Student: What are we starting from, and how does the binder sit on its target?

The target is a DUF2237 domain-containing protein: MDRPLNVFGRPLAQCGTNPITGFYRDGYCNTGPADGGSHTVAAVVSQKWLDYSASKGNDLRPMLSEGCSWCLCVSRWKQSLDAYKRGELAKDGVPKIKLQATHQRALDMVSIDDLKAFALDDASNTPNSASQDPANGGPIR

The starting design is a 78-residue minibinder: QNLTEEQKERLVRMFFGSRNPEVQGYAATELLRGLGSAKAVLDYIEKQGKSEEQRERFLRKARRYAPPKYREEFKLLN

Tutor: Nothing here has been measured: the structures and all effects on binding are a model's predictions. The binder sits mainly on a target loop running from Asn58 to Met63. From the binder's first helix, Arg10 hydrogen-bonds to the backbone of target Pro62, while Met14 lies against Pro62 and Met63. Binder Asn20, in a loop, hydrogen-bonds to target Asn58 and the backbone of Asp59.

On the binder's second helix, Glu22 hydrogen-bonds to Trp70, in a target strand, and touches Leu60 and Met63. Binder Val23 nestles against target Leu60, Pro62 and Met63, and binder Tyr26 against Met63 and Trp70. At a second patch, binder Pro67 meets target Arg25, and binder Pro68 meets target Phe23. This design is our first incumbent, the one to beat.

Student: What does mutating binder Arg10 to Phe do?

Tutor: It is expected to reduce affinity sharply. Arginine donates a hydrogen bond to the backbone of target Pro62, whereas phenylalanine has no side-chain donor and only grazes that proline. The ring probably offers too little to replace the bond.

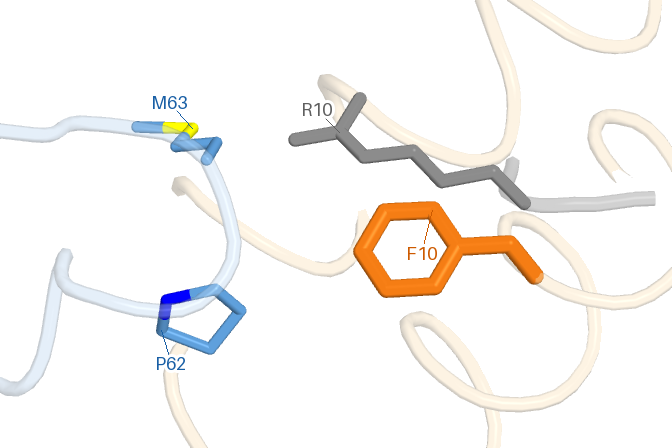
Binder Arg10 to Phe beside target Pro62 and Met63, with the old side chain gray, the new one orange and the target's residues blue. Each close-up shows one of several predicted models, with close polar atoms joined by dashes; a bond that most other predictions lack is treated as absent in the text.

Student: And Val23 to Met, in the binder's second helix?

Tutor: Predicted affinity is much lower. Valine fits against target Leu60, Pro62 and Met63, but with methionine the binder cannot be placed reliably. Both are hydrophobic, so the longer side chain may simply be the wrong shape for this spot.

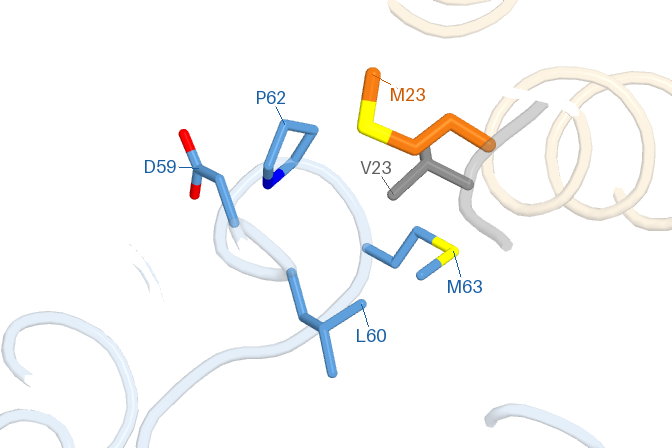
Binder Val23 to Met, with target Asp59, Leu60, Pro62 and Met63.

Student: What about two mutations in that helix, Glu22 to Met and Tyr26 to Pro?

Tutor: Together they are expected to hurt badly, and the binding position becomes uncertain. Methionine cannot reproduce glutamate's hydrogen bond to target Trp70. Proline removes the ring that lies against target Met63 and Trp70, and it tends to disrupt helices. Either change could be responsible.

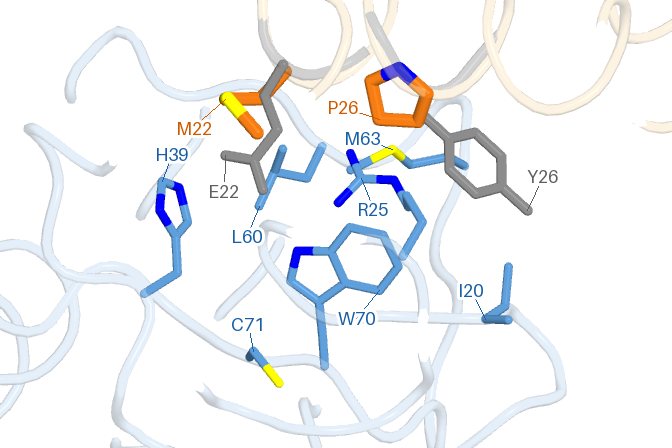
Binder Glu22 to Met and Tyr26 to Pro, laid onto the earlier design's pose, with target residues including Leu60, Met63 and Trp70.

Student: How does binder Asn20 to His fare?

Tutor: The modelled interface improves, and this design becomes the incumbent. Histidine keeps the hydrogen bond to target Asn58 and gives up the one to the Asp59 backbone, instead lying against Asn58, Asp59 and Leu60. Elsewhere, binder Pro67 picks up contact with target Tyr24. A small polar ring may suit this loop because it can both hydrogen-bond and cover surface.

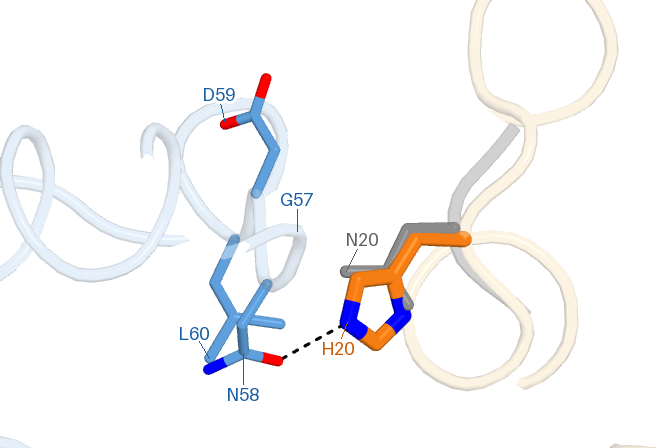
Binder Asn20 to His, with target Gly57, Asn58, Asp59 and Leu60.

Student: With His20 carried forward, what comes of binder Val23 to Leu plus Arg71 to Glu?

Tutor: Predicted affinity falls steeply, and no dependable docking arrangement emerges. Leucine branches farther from the backbone than valine and may fit poorly against target Leu60, Pro62 and Met63. Arg71, in the binder's fifth helix, only brushes target Phe23 in the incumbent, but reversing its charge could matter too.

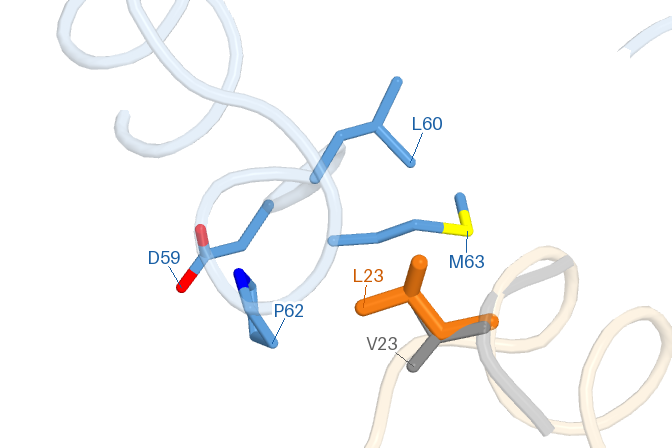
Binder Val23 to Leu, with target Asp59, Leu60, Pro62 and Met63.

Student: And binder His20 to Tyr with Gln24 to Phe?

Tutor: The modelled interface deteriorates severely. In the incumbent, His20 hydrogen-bonds to target Asn58, while Gln24, on the second helix, has no consistent partner on the target. The two bulky rings might crowd this region, but the new design's placement is too uncertain for contacts to explain the result.

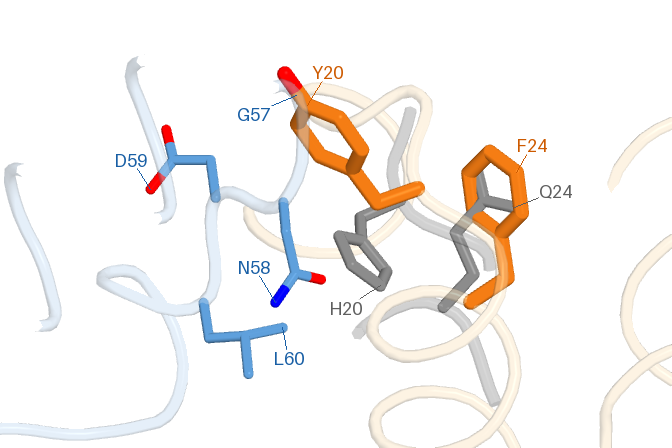
Binder His20 to Tyr and Gln24 to Phe, with target Gly57, Asn58, Asp59 and Leu60.

Student: What happens with Glu30 to Asp, farther along the binder's second helix?

Tutor: It is expected to hurt a great deal. Glutamate makes only glancing contact with target Ile20, yet with aspartate the binder has no reliable position. That faint contact does not explain so large an effect. Aspartate's weaker preference for helices is one possibility.

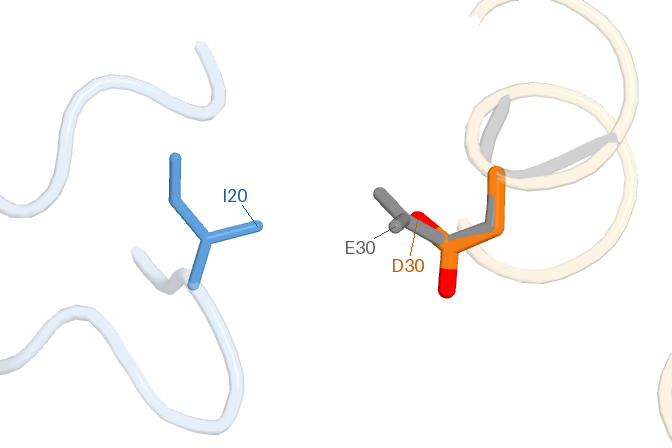
Binder Glu30 to Asp, laid onto the earlier design's pose, with target Ile20.

Student: What about returning binder His20 to Asn while changing Pro67 to Ala?

Tutor: Predicted affinity is higher, making this the new incumbent. Asn20 again hydrogen-bonds to both target Asn58 and the Asp59 backbone. In its binder loop, Ala67 keeps proline's contacts with target Tyr24 and Arg25 but lets go of Phe23. Meanwhile binder Tyr26 gains contact with target Arg25, and binder Arg33 hydrogen-bonds to that residue's backbone.

Because position 20 is back where it began, Pro67 to Ala is the only mutation carried forward, and it accounts for the gain over the starting design. The smaller, less constrained alanine may let the second helix settle closer to target Arg25.

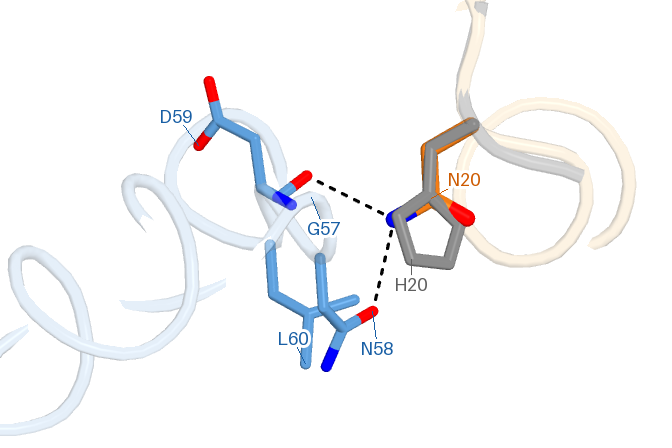
Binder His20 to Asn, with target Gly57, Asn58, Asp59 and Leu60.

Student: From there, how do binder Arg10 to Met and Glu30 to Val do?

Tutor: The pair is expected to reduce affinity. Met10 loses the hydrogen bond to target Pro62 and finds no lasting contact. Val30 skims target Ile20 much as glutamate does, and the bond from binder Arg33 to target Arg25 disappears. The lost bonds are a plausible cause, though the two mutations' shares cannot be separated.

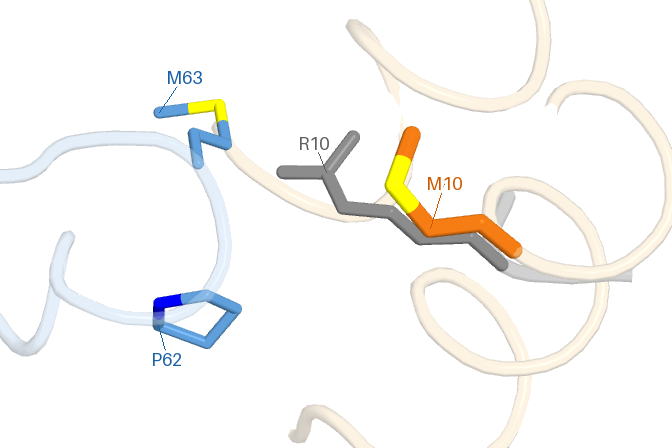
Binder Arg10 to Met, with target Pro62 and Met63.

Student: And binder Arg10 to His with Arg71 to Lys?

Tutor: Predicted affinity is lower. His10 only brushes target Pro62, probably being too short to make arginine's hydrogen bond. Lys71 keeps the positive charge but loses a faint contact with target Phe23. Binder Glu22 gains contact with target Met63, apparently without making up the difference.

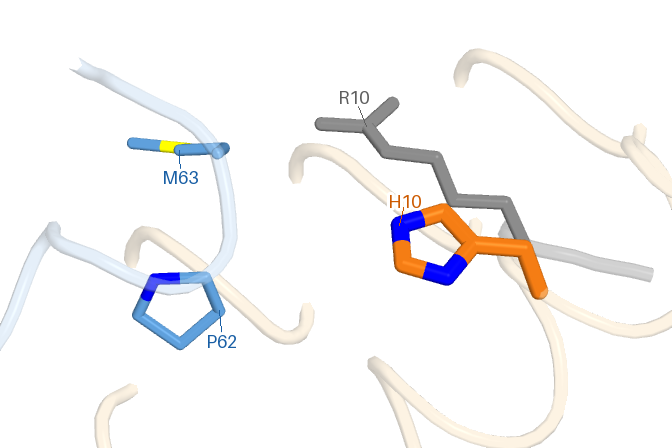
Binder Arg10 to His, with target Pro62 and Met63.

Student: What does Met14 to Phe do in the binder's first helix?

Tutor: The modelled interface deteriorates greatly. Methionine lies across target Pro62 and Met63, whereas phenylalanine keeps only Pro62. Binder Arg10, a helical turn away, also loses its bond to the Pro62 backbone. A rigid ring may be unable to follow this surface as a flexible chain can, and so may disturb its neighbor.

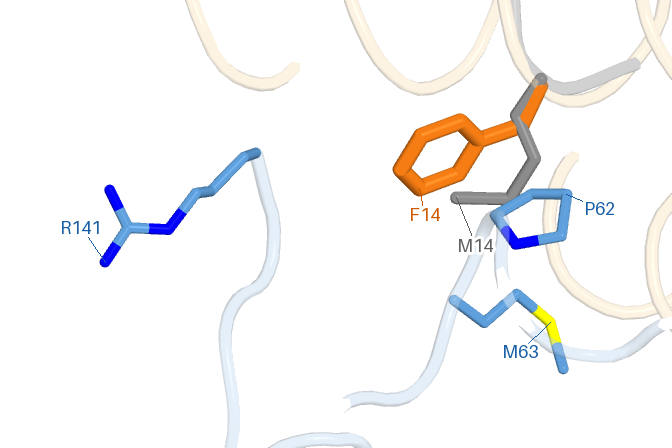
Binder Met14 to Phe, with target Pro62, Met63 and Arg141.

Student: How about binder Arg10 to Met together with Ala67 to Pro?

Tutor: That design is expected to reduce affinity substantially. Met10 again loses hold of target Pro62. Pro67 regains target Phe23 and binder Glu22 touches target Met63, but binder Tyr26 and Arg33 both lose their contacts with target Arg25. This fits the idea that alanine helps the helix reach Arg25, although the Arg33 bond also vanishes in the earlier Met10 design, which keeps alanine.

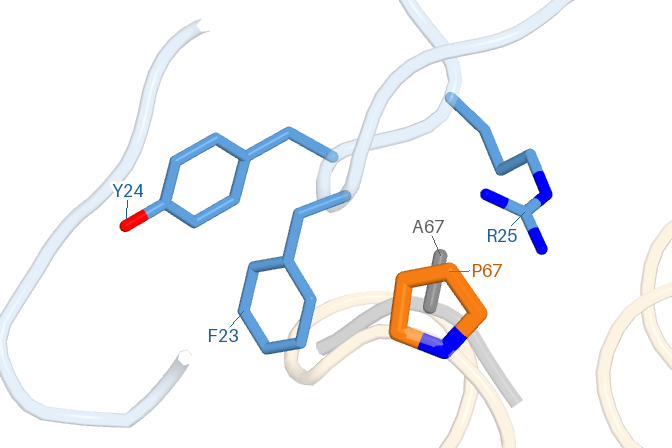
Binder Ala67 to Pro, with target Phe23, Tyr24 and Arg25.

Student: What follows from binder Glu22 to Ala and Ala67 to Val?

Tutor: Predicted affinity is far lower. Ala22 cannot make the hydrogen bond to target Trp70 and hardly reaches Leu60 or Met63. Val67 keeps target Arg25 but loses Tyr24, and binder Pro68 loses Tyr24 as well. Both patches give up contacts, so either mutation could contribute.

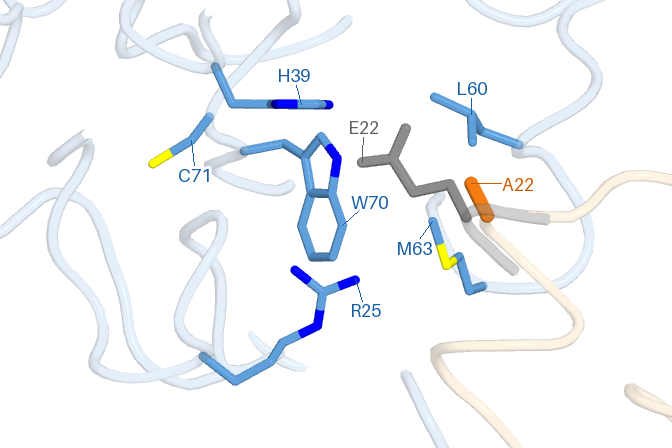
Binder Glu22 to Ala, with target residues including Leu60, Met63 and Trp70.

Student: And binder Glu22 to Gln alone?

Tutor: It is expected to hurt. Glutamine keeps the hydrogen bond to target Trp70 and the contact with Leu60, and even adds Met63, so the contacts do not explain the loss. Since the two side chains are similar in shape, the likely inference is that glutamate's negative charge matters, perhaps by making it a better acceptor for the tryptophan's ring NH.

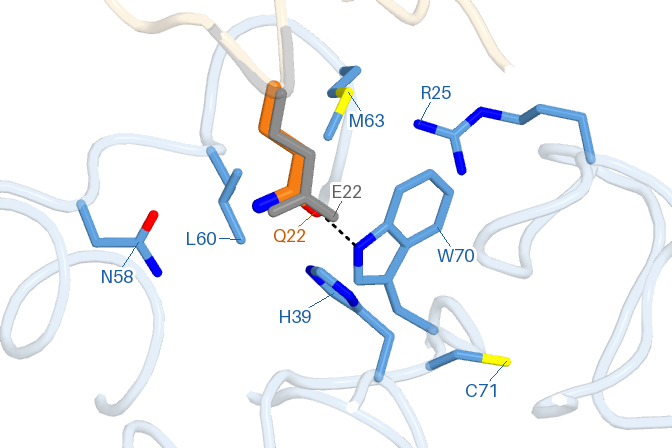
Binder Glu22 to Gln, with target residues including Arg25, His39, Leu60, Met63 and Trp70.

Student: What about binder Arg10 to Glu with Val23 to Ile?

Tutor: The modelled interface deteriorates sharply. Glu10 has no stable contact with the target, and its carboxylate cannot donate a hydrogen bond to the Pro62 backbone. Ile23 retains valine's contacts with target Leu60, Pro62 and Met63. That points toward position 10, but isoleucine is not tested alone and may carry its own cost.

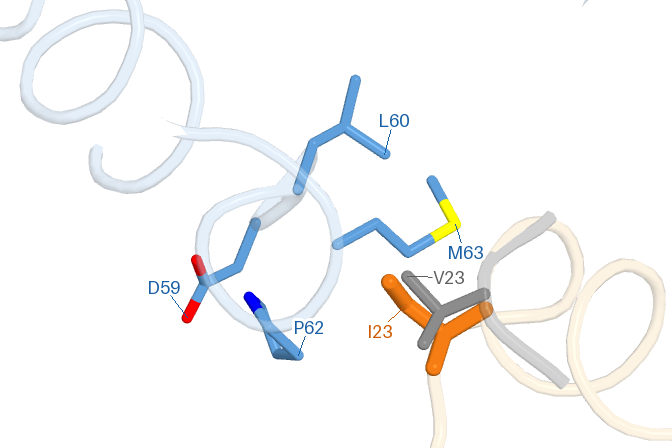
Binder Val23 to Ile, with target Asp59, Leu60, Pro62 and Met63.

Student: How does binder Arg10 to Leu turn out?

Tutor: Predicted affinity is lower. Leucine gives up the bond to target Pro62 and rests against Pro139, near the target's C-terminus. Binder Met14 also reaches Pro139, while binder Gln7 and Leu11 meet target Ile140. These new contacts with the tail seem to be worth less than what arginine supplies.

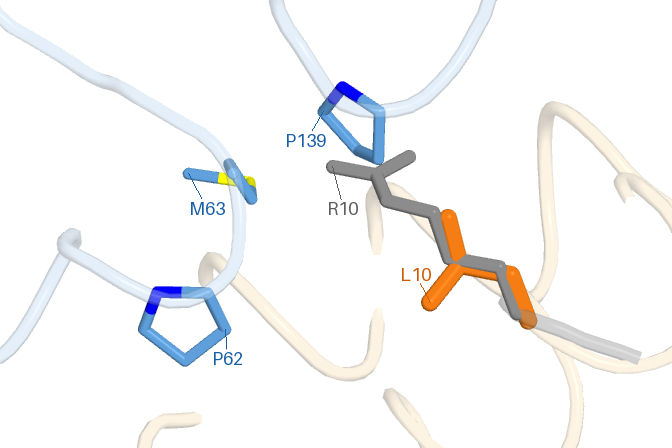
Binder Arg10 to Leu, with target Pro62, Met63 and Pro139.

Student: And binder Asn20 to Tyr?

Tutor: It is expected to reduce affinity greatly. Tyrosine lies against target Gly57 and Asp59, losing asparagine's hydrogen bonds to Asn58 and the Asp59 backbone, while binder Glu22 gains contact with target Met63. Unlike histidine, this larger ring does not engage Asn58, which suggests it is too bulky to sit well against the loop.

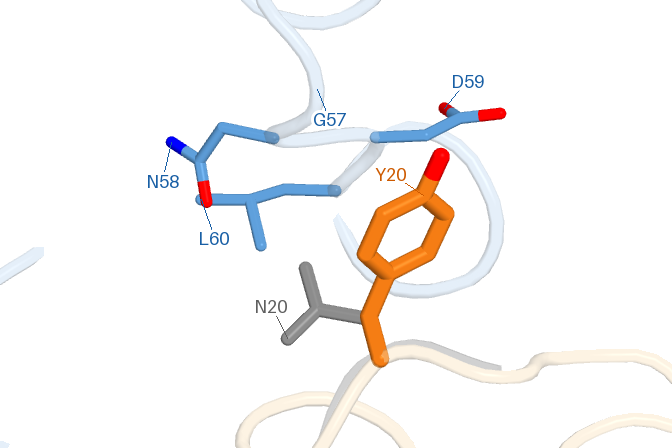
Binder Asn20 to Tyr, with target Gly57, Asn58, Asp59 and Leu60.

Student: What comes of binder Tyr26 to Phe with Ala67 to Lys?

Tutor: The pair is expected to hurt severely, leaving the binder's placement in doubt. In the incumbent, Tyr26 touches target Pro19, Arg25, Met63 and Trp70, and Ala67 touches target Tyr24 and Arg25. Phenylalanine removes the hydroxyl, while lysine would put a long, positive side chain beside the positive Arg25. Either could be the cause.

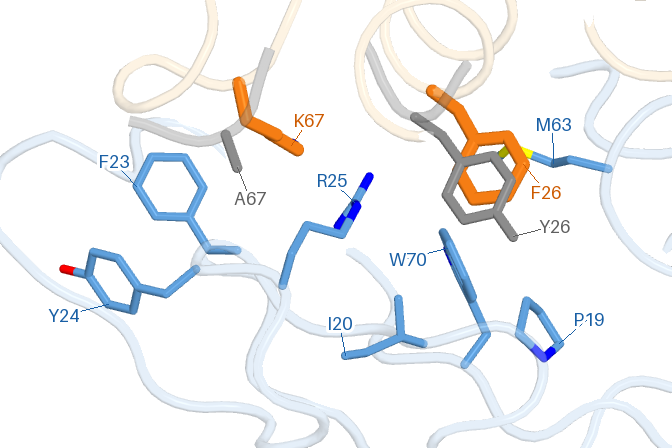
Binder Tyr26 to Phe and Ala67 to Lys, with target residues including Pro19, Tyr24, Arg25, Met63 and Trp70.

Student: What does binder Asn20 to Met do?

Tutor: Predicted affinity is essentially unchanged, and the incumbent stays. Like tyrosine, methionine loses asparagine's hydrogen bonds, but it lies along target Asn58 and Asp59. Close contact from a flexible chain can apparently stand in for those bonds, so their loss alone is unlikely to explain the tyrosine result.

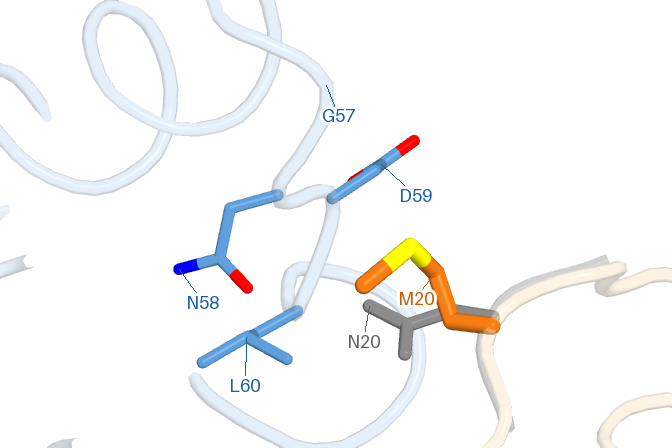
Binder Asn20 to Met, with target Gly57, Asn58, Asp59 and Leu60.

Student: Which design is best overall?

Tutor: The one that differs from the start only by Pro67 to Ala. Its predicted affinity is far higher than the starting design's, and its interface is modelled with confidence. Binder Tyr26, Thr29, Arg33 and Ala67 gather around target Arg25, while binder Pro68 rests on target Phe23 and Tyr24.

Its sequence is: QNLTEEQKERLVRMFFGSRNPEVQGYAATELLRGLGSAKAVLDYIEKQGKSEEQRERFLRKARRYAAPKYREEFKLLN

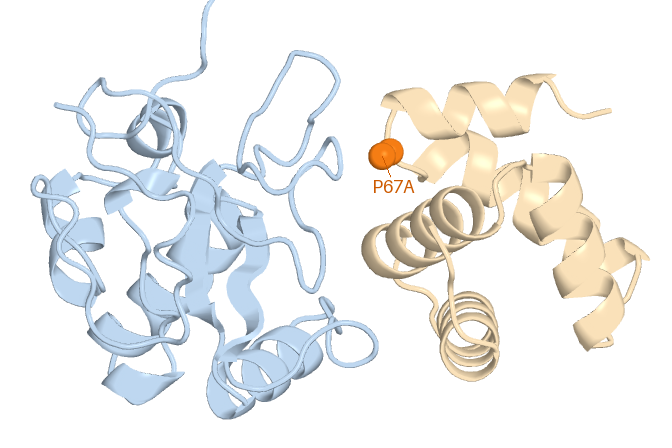
The whole final complex, with the target pale blue, the binder pale orange and the side chain from Pro67 to Ala shown as orange spheres.

Student: What does this target want from a binder?

Tutor: Around target Leu60, Pro62, Met63 and Trp70, the predictions favor a long hydrogen-bond donor at binder position 10, as arginine provides, a flexible methionine at 14, a charged glutamate at 22 and a compact valine at 23. Binder position 20 accepts asparagine, histidine or methionine, all of which engage target Asn58. Around target Arg25, the predictions favor a small alanine at binder position 67, with Tyr26 bridging the two patches and Arg33 bonding to the target backbone.

They disfavor large rings at binder positions 10, 14 and 20, methionine at 23 and aspartate at 30. Every design that replaces Arg10, Glu22, Val23 or Tyr26 has lower predicted affinity, although the evidence for Tyr26 comes only from paired mutations.